Designing a minibinder against a Zn-ribbon domain-containing OB-fold protein

A lone tryptophan, set in a loop beside a tyrosine, was the most distinctive residue of the binding site on this Zn-ribbon domain-containing OB-fold protein. The site also included an N-terminal strand, a tyrosine-rich loop and a largely nonpolar patch formed by strands and helices.

Target sequence: MASGEAFVVEGKLRVPYDNWYGTLASAFFRELRDHGKIRGIRCPACEKVYMPPRSVCPRCLGTLSEWVDLPPTGTLQTFTVVHYDYGQYYQPMKPPYLLGIIRLDGADTGLCHLLGEVEQQELAPGLRVEARFREDRKGNILDIVYFRPIR

Starting minibinder, 92 residues: DKEGIEVDVKWNDKTKELDVTVRFKAGQTAVVVEILTDKDGNKATVPLIITGYYDKNGNPKVRVIQILFIYVKDEDGELNLVADRMYENEVN

Computed backbone of the complex, before any changes:
């Protein structure tokens, strides 16, 4: 309300980065590297398709093993603009850059990734996008250079 | 990172949580990054974009966009980005 009045907020943010390693990720990135394919994983019980892939269905608690090929197209759910330079080796590219949540066609979850060939003013939920793949792929998520609008 | 904006972020490895304390005036945005390295050398970079605002009742609130870049070592020892994630949370 009044200028000069400050407030303090305390909170906790979960960072579950350890839940995503191992042979599942290796299989995903091998297909991306070698064939330019984006794969999700399907739960046979509830039929949900997870992309990024998971080893256990969070709904059915079963181990997941059925890979499915997904088209490189999807829908933008939300985005942000990263302006701040966190330093070399701490972010995928030098700012400013656009980061979006993309739900690939056929997937029931969203993938966070870079957006390119687009101006910030063009971005809105519902925008149709497609993956742009790197020519000399190395087996990491940047083998998808970014998602761009389908024109 | 100037007059009156103060962000403290503390990692709790047992709970896998960041304890965040923010002091600022409403309408300001602060950017903080936390970098986590595990015993195997894998990294998580956690940018936080923190915006203060007033809700409909005039209470101060904080919106946090949490970005997560996860890097994992390959068999050659090189770090590879394996996941990028984004979460939006309201704190209070």
């Amino acid at each position: 309300m009044a200028s000069g009045e400050a407030f303090v907020v305390e909170g906790k943010l979960r960072v579950p980065y350890d839940n995503w390693y191992g042979t599942l990720a290796s299989a995903f990135f091998r297909e991306l590297r070698d064939h330019g394919k984006i794969r999700g994983i399907r739960c046979p019980a509830c039929e949900k398709v997870y992309m990024p892939p998971r080893s256990v269905c969070p709904r059915c608690l079963g181990t997941l093993s059925e890979w499915v090929d997904l088209p490189p197209t999807g829908t933008l759910q939300t985005f942000t603009v990263v302006h701040y330079d966190y330093g070399q080796y701490y972010q995928p590219m030098k700012p400013p850059y656009l980061l979006g949540i993309i739900r690939l066609d056929g997937a029931d979850t969203g993938l966070c990734h870079l957006l390119g060939e687009v101006e910030q003013q063009e971005l809105a939920p519902g925008l149709r996008v497609e993956a742009r793949f790197r020519e000399d792929r190395k087996g990491n998520i940047l083998d998808i250079v970014y998602f761009r609008p389908i024109r | 990172d100037k007059e009156g904006i103060e962000v403290d972020v503390k990692w709790n490895d047992k709970t896998k949580e960041l304890d965040v304390t923010v002091r600022f005036k409403a309408g300001q945005t602060a950017v903080v990054v936390e970098i986590l390295t595990d015993k195997d050398g894998n990294k998580a970079t956690v940018p936080l974009i923190i915006t203060g605002y007033y809700d409909k009742n005039g209470n101060p609130k904080v919106r946090v966009i949490q970005i997560l870049f996860i890097y994992v070592k390959d068999e050659d020892g090189e770090l590879n980005l394996v996941a990028d994630r984004m979460y939006e949370n309201e704190v209070n």

In the starting model, binder strand 2 paired with the target's backbone from Phe7 to Val15. Strands 3 and 4 met target Tyr84, Tyr86 and Tyr90, while strand 6 lay against target Trp20, His113, Ile141 and Leu142. All structures and binding verdicts here came from computation, not from experiment. Each step edited the incumbent, the best design so far, and was judged against it.

Step 1. A44L enlarged a strand 4 alanine that rested against target Tyr17. The variant ranked lower. Its placement on the target was uncertain, so crowding by the leucine was only a possible explanation.

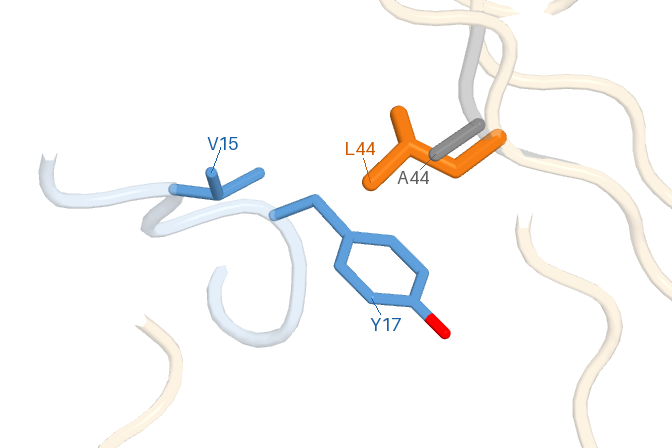
A44L beside target Val15 and Tyr17, with the old side chain in gray, the new one in orange and target residues in blue. Dashes in these pictures mark polar contacts in a single prediction; the text follows the consensus of the predictions, so the two can differ.

Step 2. N89D put a negative charge on strand 6, where the asparagine had only grazed target Leu13. This design came out behind in the prediction. No reliable pose emerged, although a carboxylate near a nonpolar side chain may have been costly to strip of water.

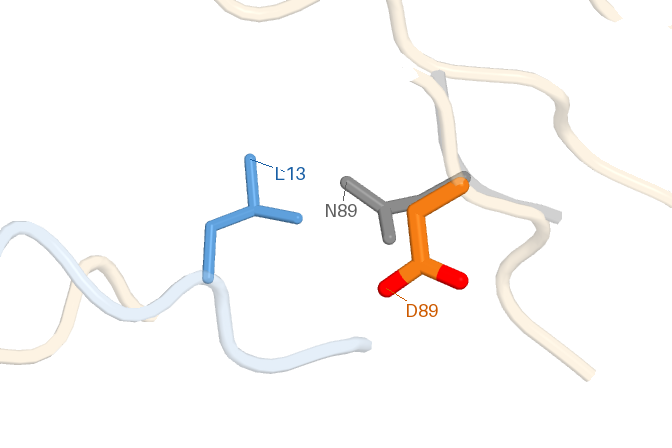
N89D near target Leu13, with the variant laid onto the earlier design's pose.

Step 3. V33F placed an aromatic ring on strand 3, where valine had contacted target Tyr86. The edit was predicted to be damaging. The ring may have been too large, but the complex was modelled with too little confidence to tell.

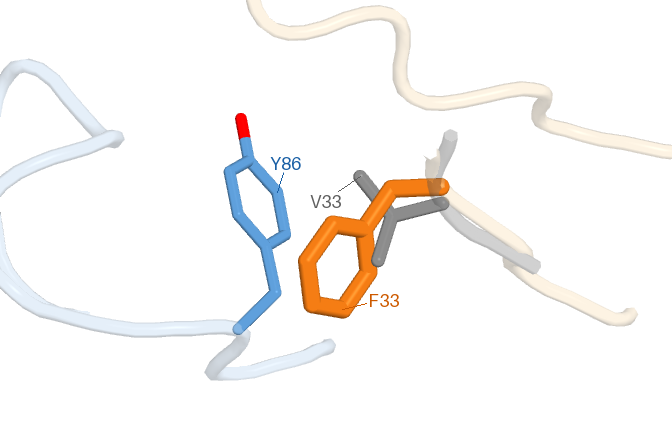
V33F next to target Tyr86.

Step 4. D84M replaced a strand 6 aspartate that lay against target His113 and hydrogen-bonded to it. The variant was predicted to bind far more tightly and became the incumbent. Methionine gave up the hydrogen bond but kept contact with His113 and reached target Pro92 and Cys112, while binder Lys43 and Tyr71 gained contact with target Tyr90. A flexible, nonpolar chain probably suited this hydrophobic neighbourhood much better than a charge, whose burial one hydrogen bond may not repay.

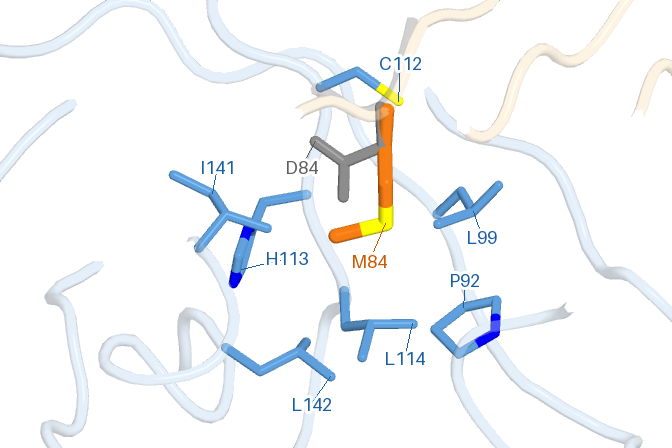
D84M among target Pro92, Cys112, His113, Leu114 and Leu142.

Step 5. K43Y exchanged the strand 4 lysine that leaned on target Tyr90 for a tyrosine. It ranked lower than the incumbent. The new residue hydrogen-bonded to the backbone of target Tyr89 in place of that packing, and binder Met84 lost touch with target Pro92. The polar contact apparently did not make up the difference.

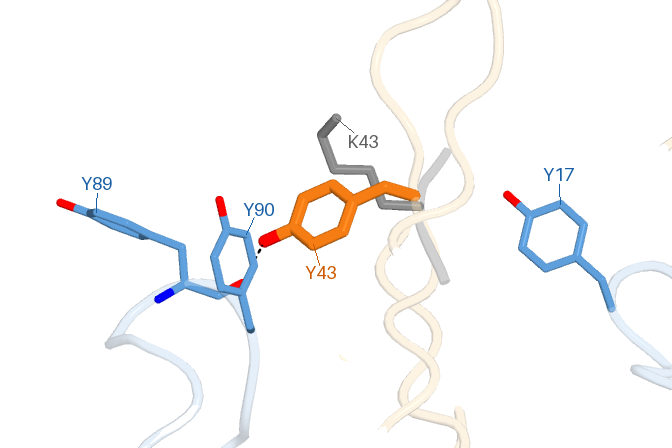
K43Y with target Tyr17, Tyr89 and Tyr90.

Step 6. V91L lengthened a strand 6 side chain that touched target Val9 and Gly11. Predicted to be advantageous, the edit was carried forward. Leucine contacted target Gly11 and Leu13. Because glycine has no side chain, the longer residue may have filled the space above it more fully.

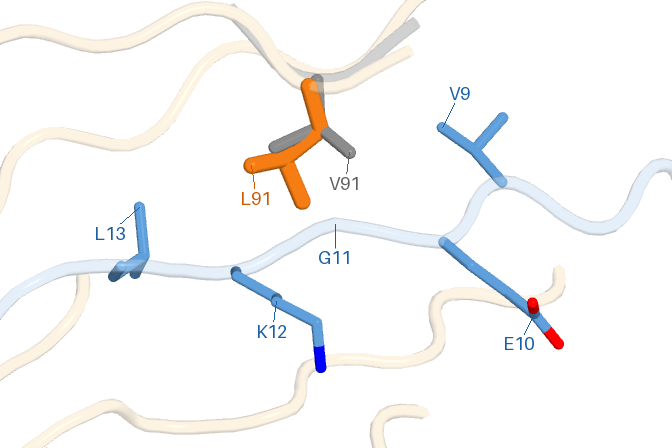
V91L over the target strand from Val9 to Leu13.

Step 7. R23K/Y54R/N80H changed an arginine lying on target Ala6 and Val8, a tyrosine against target Phe7, and an asparagine hydrogen-bonded to target Asn140. The set was predicted to be tolerated, ranking about level, and the incumbent stayed. All three replacements kept their predecessors' partners, with histidine adding some packing on Asn140, which plausibly explained why so little changed.

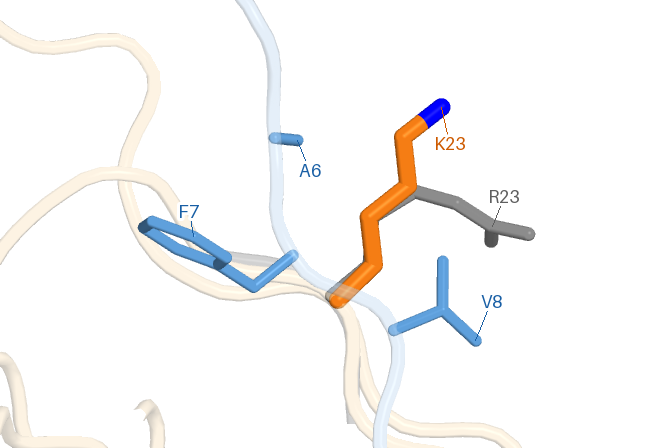
R23K beside target Ala6, Phe7 and Val8.

Step 8. I35V/L81V/L91V shortened three binder side chains. Ile35 had touched target Tyr90, Leu81 target Pro92, Ile141 and Leu142, and Leu91 target Gly11 and Leu13. The variant came out far behind in the prediction. Binder Val35 had no lasting contact and Val81 no longer reached target Pro92, although Val91 kept both partners. Thinner hydrophobic packing was the likely cause, and the set also undid step 6, but each edit's share was unknown.

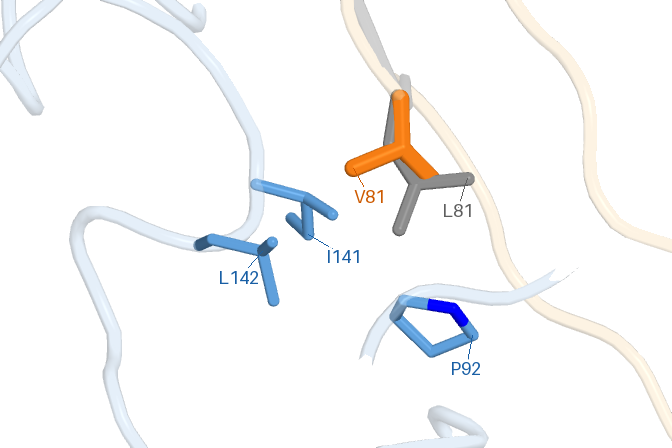
L81V against target Pro92, Ile141 and Leu142.

Step 9. L18F/V20Y/I70N altered two strand 2 residues, which touched target Val15 and Leu13 respectively, and a strand 5 isoleucine resting on target Trp20. Binding was predicted to be far weaker. The strand pairing survived, and binder Tyr20 spread across target Gly11 to Leu13, but Asn70 left the tryptophan and merely brushed target Asp18. Lost nonpolar cover on the tryptophan, added bulk on the paired strand, or both could have been responsible.

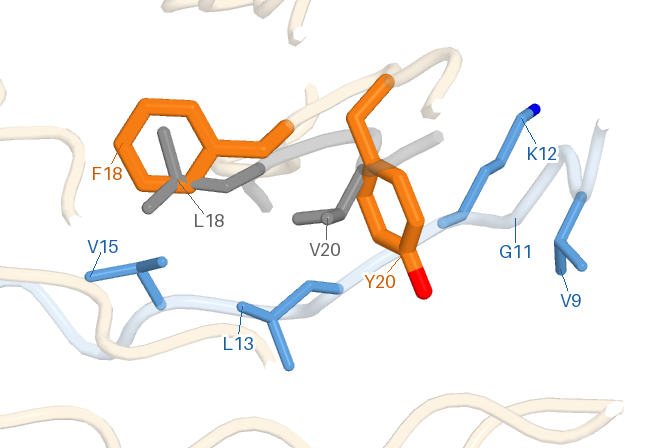
V20Y and L18F along target Val9, Gly11, Lys12, Leu13 and Val15.

Step 10. F24I/K25F/F69M replaced a phenylalanine paired through its backbone with target Phe7, a loop lysine against target Gly4 to Ala6, and a strand 5 phenylalanine touching target Gln91, Pro92, Tyr97 and Leu99. The combination ranked lower. The first two positions kept their partners, and Ile24 added packing on target Phe7, but Met69 fell short of target Leu99. The ring at binder position 69 may have fitted better, though that edit was not isolated.

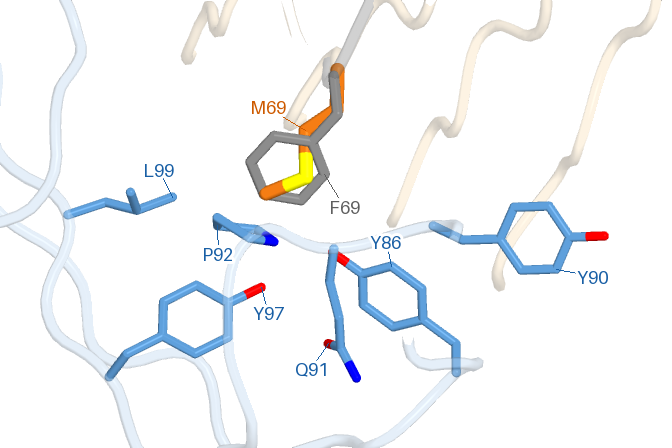
F69M among target Gln91, Pro92, Tyr97 and Leu99.

Step 11. A44V/Y54R/V62A edited residues on strands 4 and 5 that touched target Tyr17, Phe7 and Val9, respectively. The variant came out ahead in the prediction, and all three edits entered the incumbent. Each position kept its partner, while binder Phe24 gained packing on target Phe7 and Val9, and binder Ala26 on Phe7. The binder may have settled more closely around the target strand, but no single edit could be credited. Position 44 evidently accepted valine in this company, although leucine alone had ranked lower.

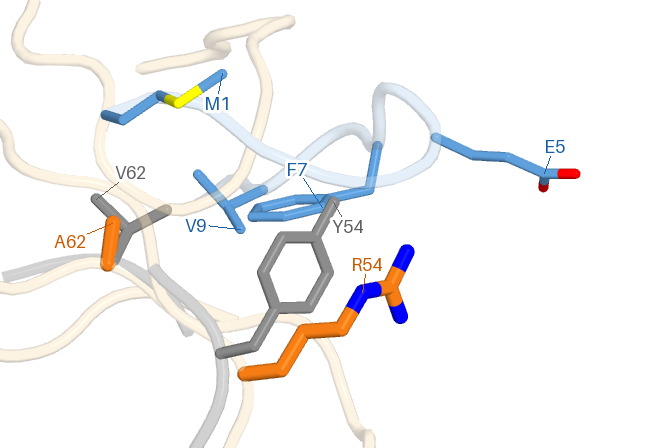
Y54R and V62A near target Met1, Glu5, Phe7 and Val9.

Step 12. E17I/N42Y/I67M changed a strand 2 glutamate spanning target Lys12 to Arg14, a strand 4 asparagine hydrogen-bonded to target Tyr21, and a strand 5 isoleucine on target Leu99. The design was predicted to bind more weakly. Binder Ile17 retained only target Lys12, Tyr42 lay against target Tyr21 and bonded to the backbone of Trp20, and Met67 added target Val82 and Tyr86. With gains as well as losses, the contacts gave no clear explanation.

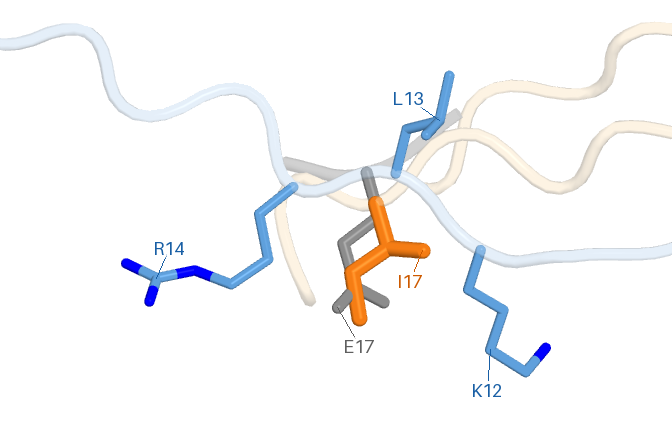
E17I facing target Lys12, Leu13 and Arg14.

Step 13. V22I added one carbon to a strand 2 residue whose backbone paired with target Val9. The variant ranked lower. That pairing held, but binder Leu91 lost contact with Val9, and binder Asn92 lost its backbone hydrogen bond to target Glu10. The extra bulk may have nudged the binder's C-terminal end aside.

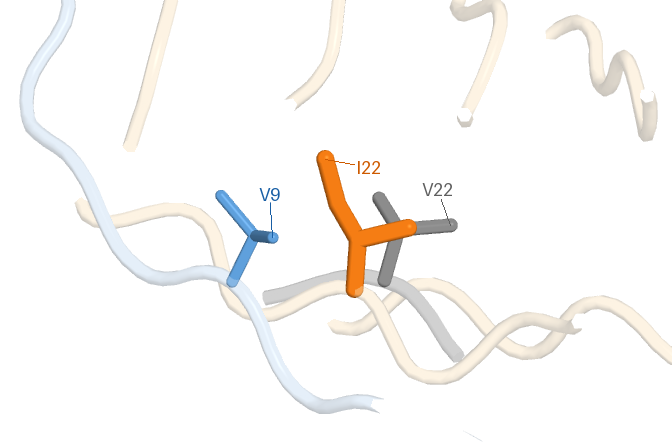
V22I beside target Val9.

Step 14. E17I, this time alone, removed the glutamate lying along target Lys12, Leu13 and Arg14. The prediction was essentially unchanged, so the incumbent stood. Isoleucine again touched only Lys12, suggesting that the glutamate's wider reach was dispensable and that the decline in step 12 involved N42Y, I67M or both.

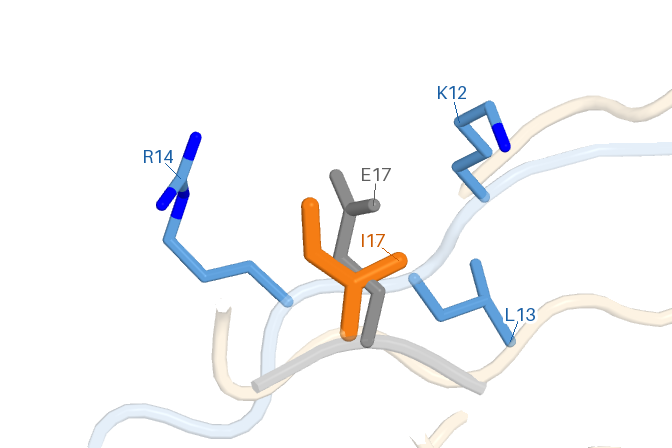
E17I with target Lys12, Leu13 and Arg14.

Step 15. E17N/Y53A/L81K replaced the same glutamate, a strand 4 tyrosine in glancing contact with target Phe7, and the strand 6 leucine against target Pro92, Ile141 and Leu142. Together the edits were predicted to be severely damaging. Binder Asn17 bonded to the backbone of target Arg14, and Ala53 remained peripheral. Binder Lys81 kept its backbone bond to target Ile141, but its packing now involved only target Tyr90 and Leu142. A charge in this nonpolar patch was the likeliest cause, though unproven. Step 8, which also removed Leu81, had likewise ranked far lower.

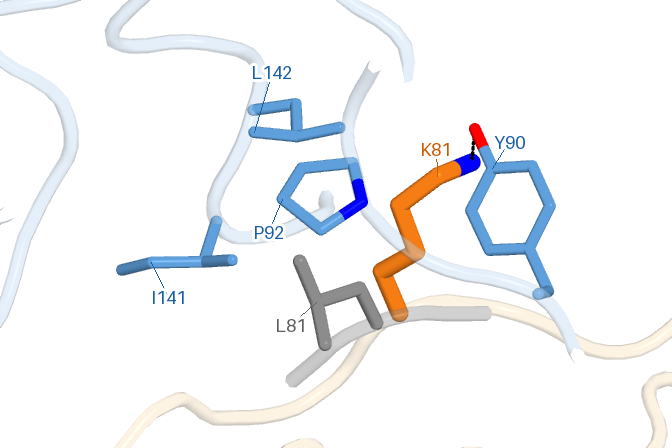
L81K among target Tyr90, Pro92, Ile141 and Leu142.

Step 16. V20I/F24M/F69W altered a valine on target Leu13, a phenylalanine on target Phe7 and Val9, and the phenylalanine against target Gln91, Pro92, Tyr97 and Leu99. This set came out behind in the prediction. Binder Ile20 kept its contacts, but Met24 lost target Val9 and Trp69 lost target Leu99. Both replacements tried at position 69 thus missed Leu99, hinting that shape mattered more there than size.

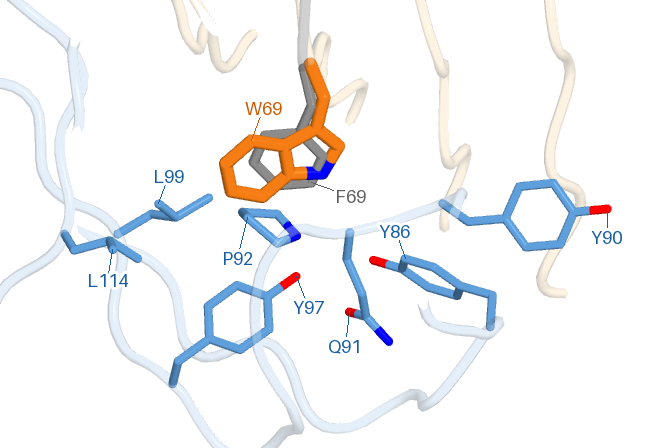
F69W among target Gln91, Pro92, Tyr97, Leu99 and Leu114.

Step 17. L18F changed only the strand 2 leucine that paired with the backbone of target Leu13 and touched target Val15. Weaker binding was predicted. The ring kept those contacts and added packing on Leu13, yet binder Phe24 lost target Val9 and binder Asn92 its bond to target Glu10. The bulkier residue probably disturbed the fit further along the strand, and it may have contributed in step 9.

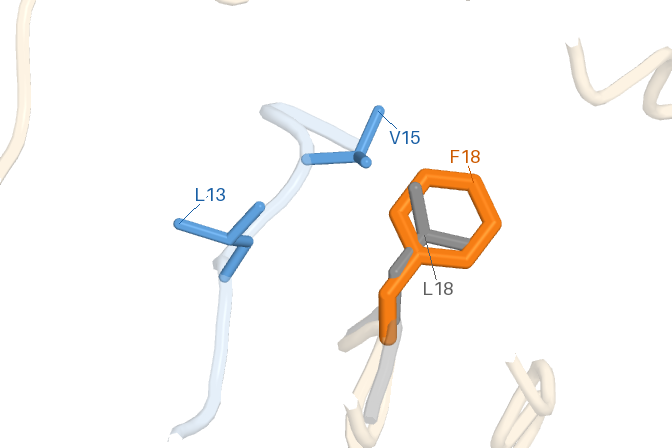
L18F against target Leu13 and Val15.

Step 18. R23I substituted a short, branched side chain for the strand 2 arginine stretched over target Ala6 and Val8. The variant ranked lower. Isoleucine reached only Val8, and binder Lys43 and Asn92 lost their contacts with target Tyr90 and Glu10. Since lysine had kept both partners in step 7, a long, positively charged chain seemed to suit this position.

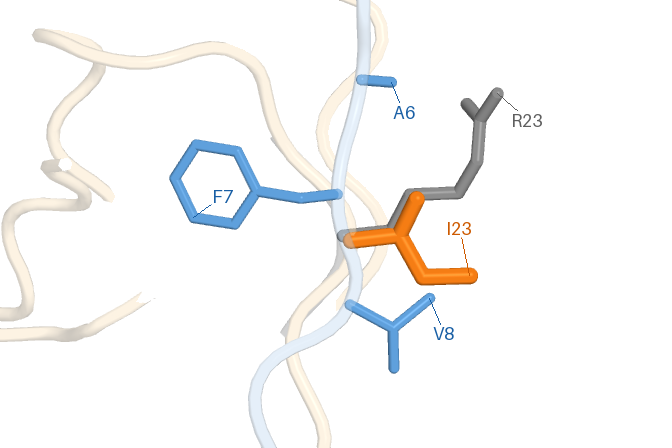
R23I beside target Ala6, Phe7 and Val8.

The best design overall was the incumbent from step 11, carrying A44V/Y54R/V62A/D84M/V91L. Its interface was modelled with confidence, and it was predicted to bind far more tightly than the start.

Final sequence: DKEGIEVDVKWNDKTKELDVTVRFKAGQTAVVVEILTDKDGNKVTVPLIITGYRDKNGNPKARVIQILFIYVKDEDGELNLVAMRMYENELN

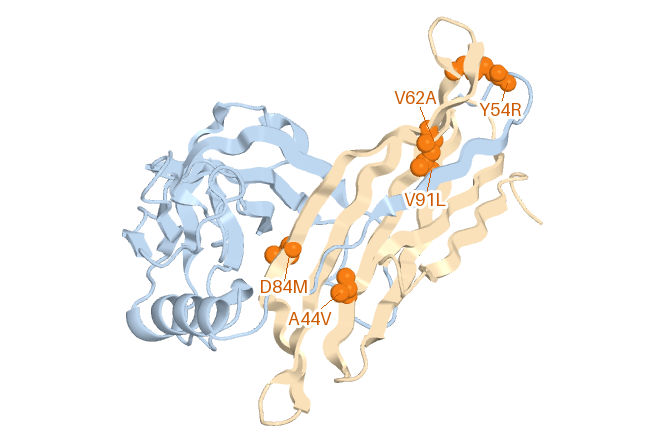
The whole final complex, with the target in pale blue, the binder in pale orange and side chains that differ from the start as orange spheres.

The predictions favored a binder that paired strand 2 with the target's N-terminal strand and presented nonpolar side chains from strand 6. The clearest preferences were methionine over aspartate at binder position 84, facing target Cys112 and His113, and leucine over valine at 91, above target Gly11. Grouped edits gave less direct support for binder Leu81 against target Ile141 and Leu142, for phenylalanines at 24 and 69, for isoleucines at 35 and 70, and for Val44, Arg54 and Ala62 as a set. On strand 2, the predictions favored Leu18 and Val22 over larger residues and a long basic chain at 23, while position 17 tolerated isoleucine. They disfavored large replacements at 33 and 44, tyrosine at 43, aspartate at 89 and, probably, a charge at 81.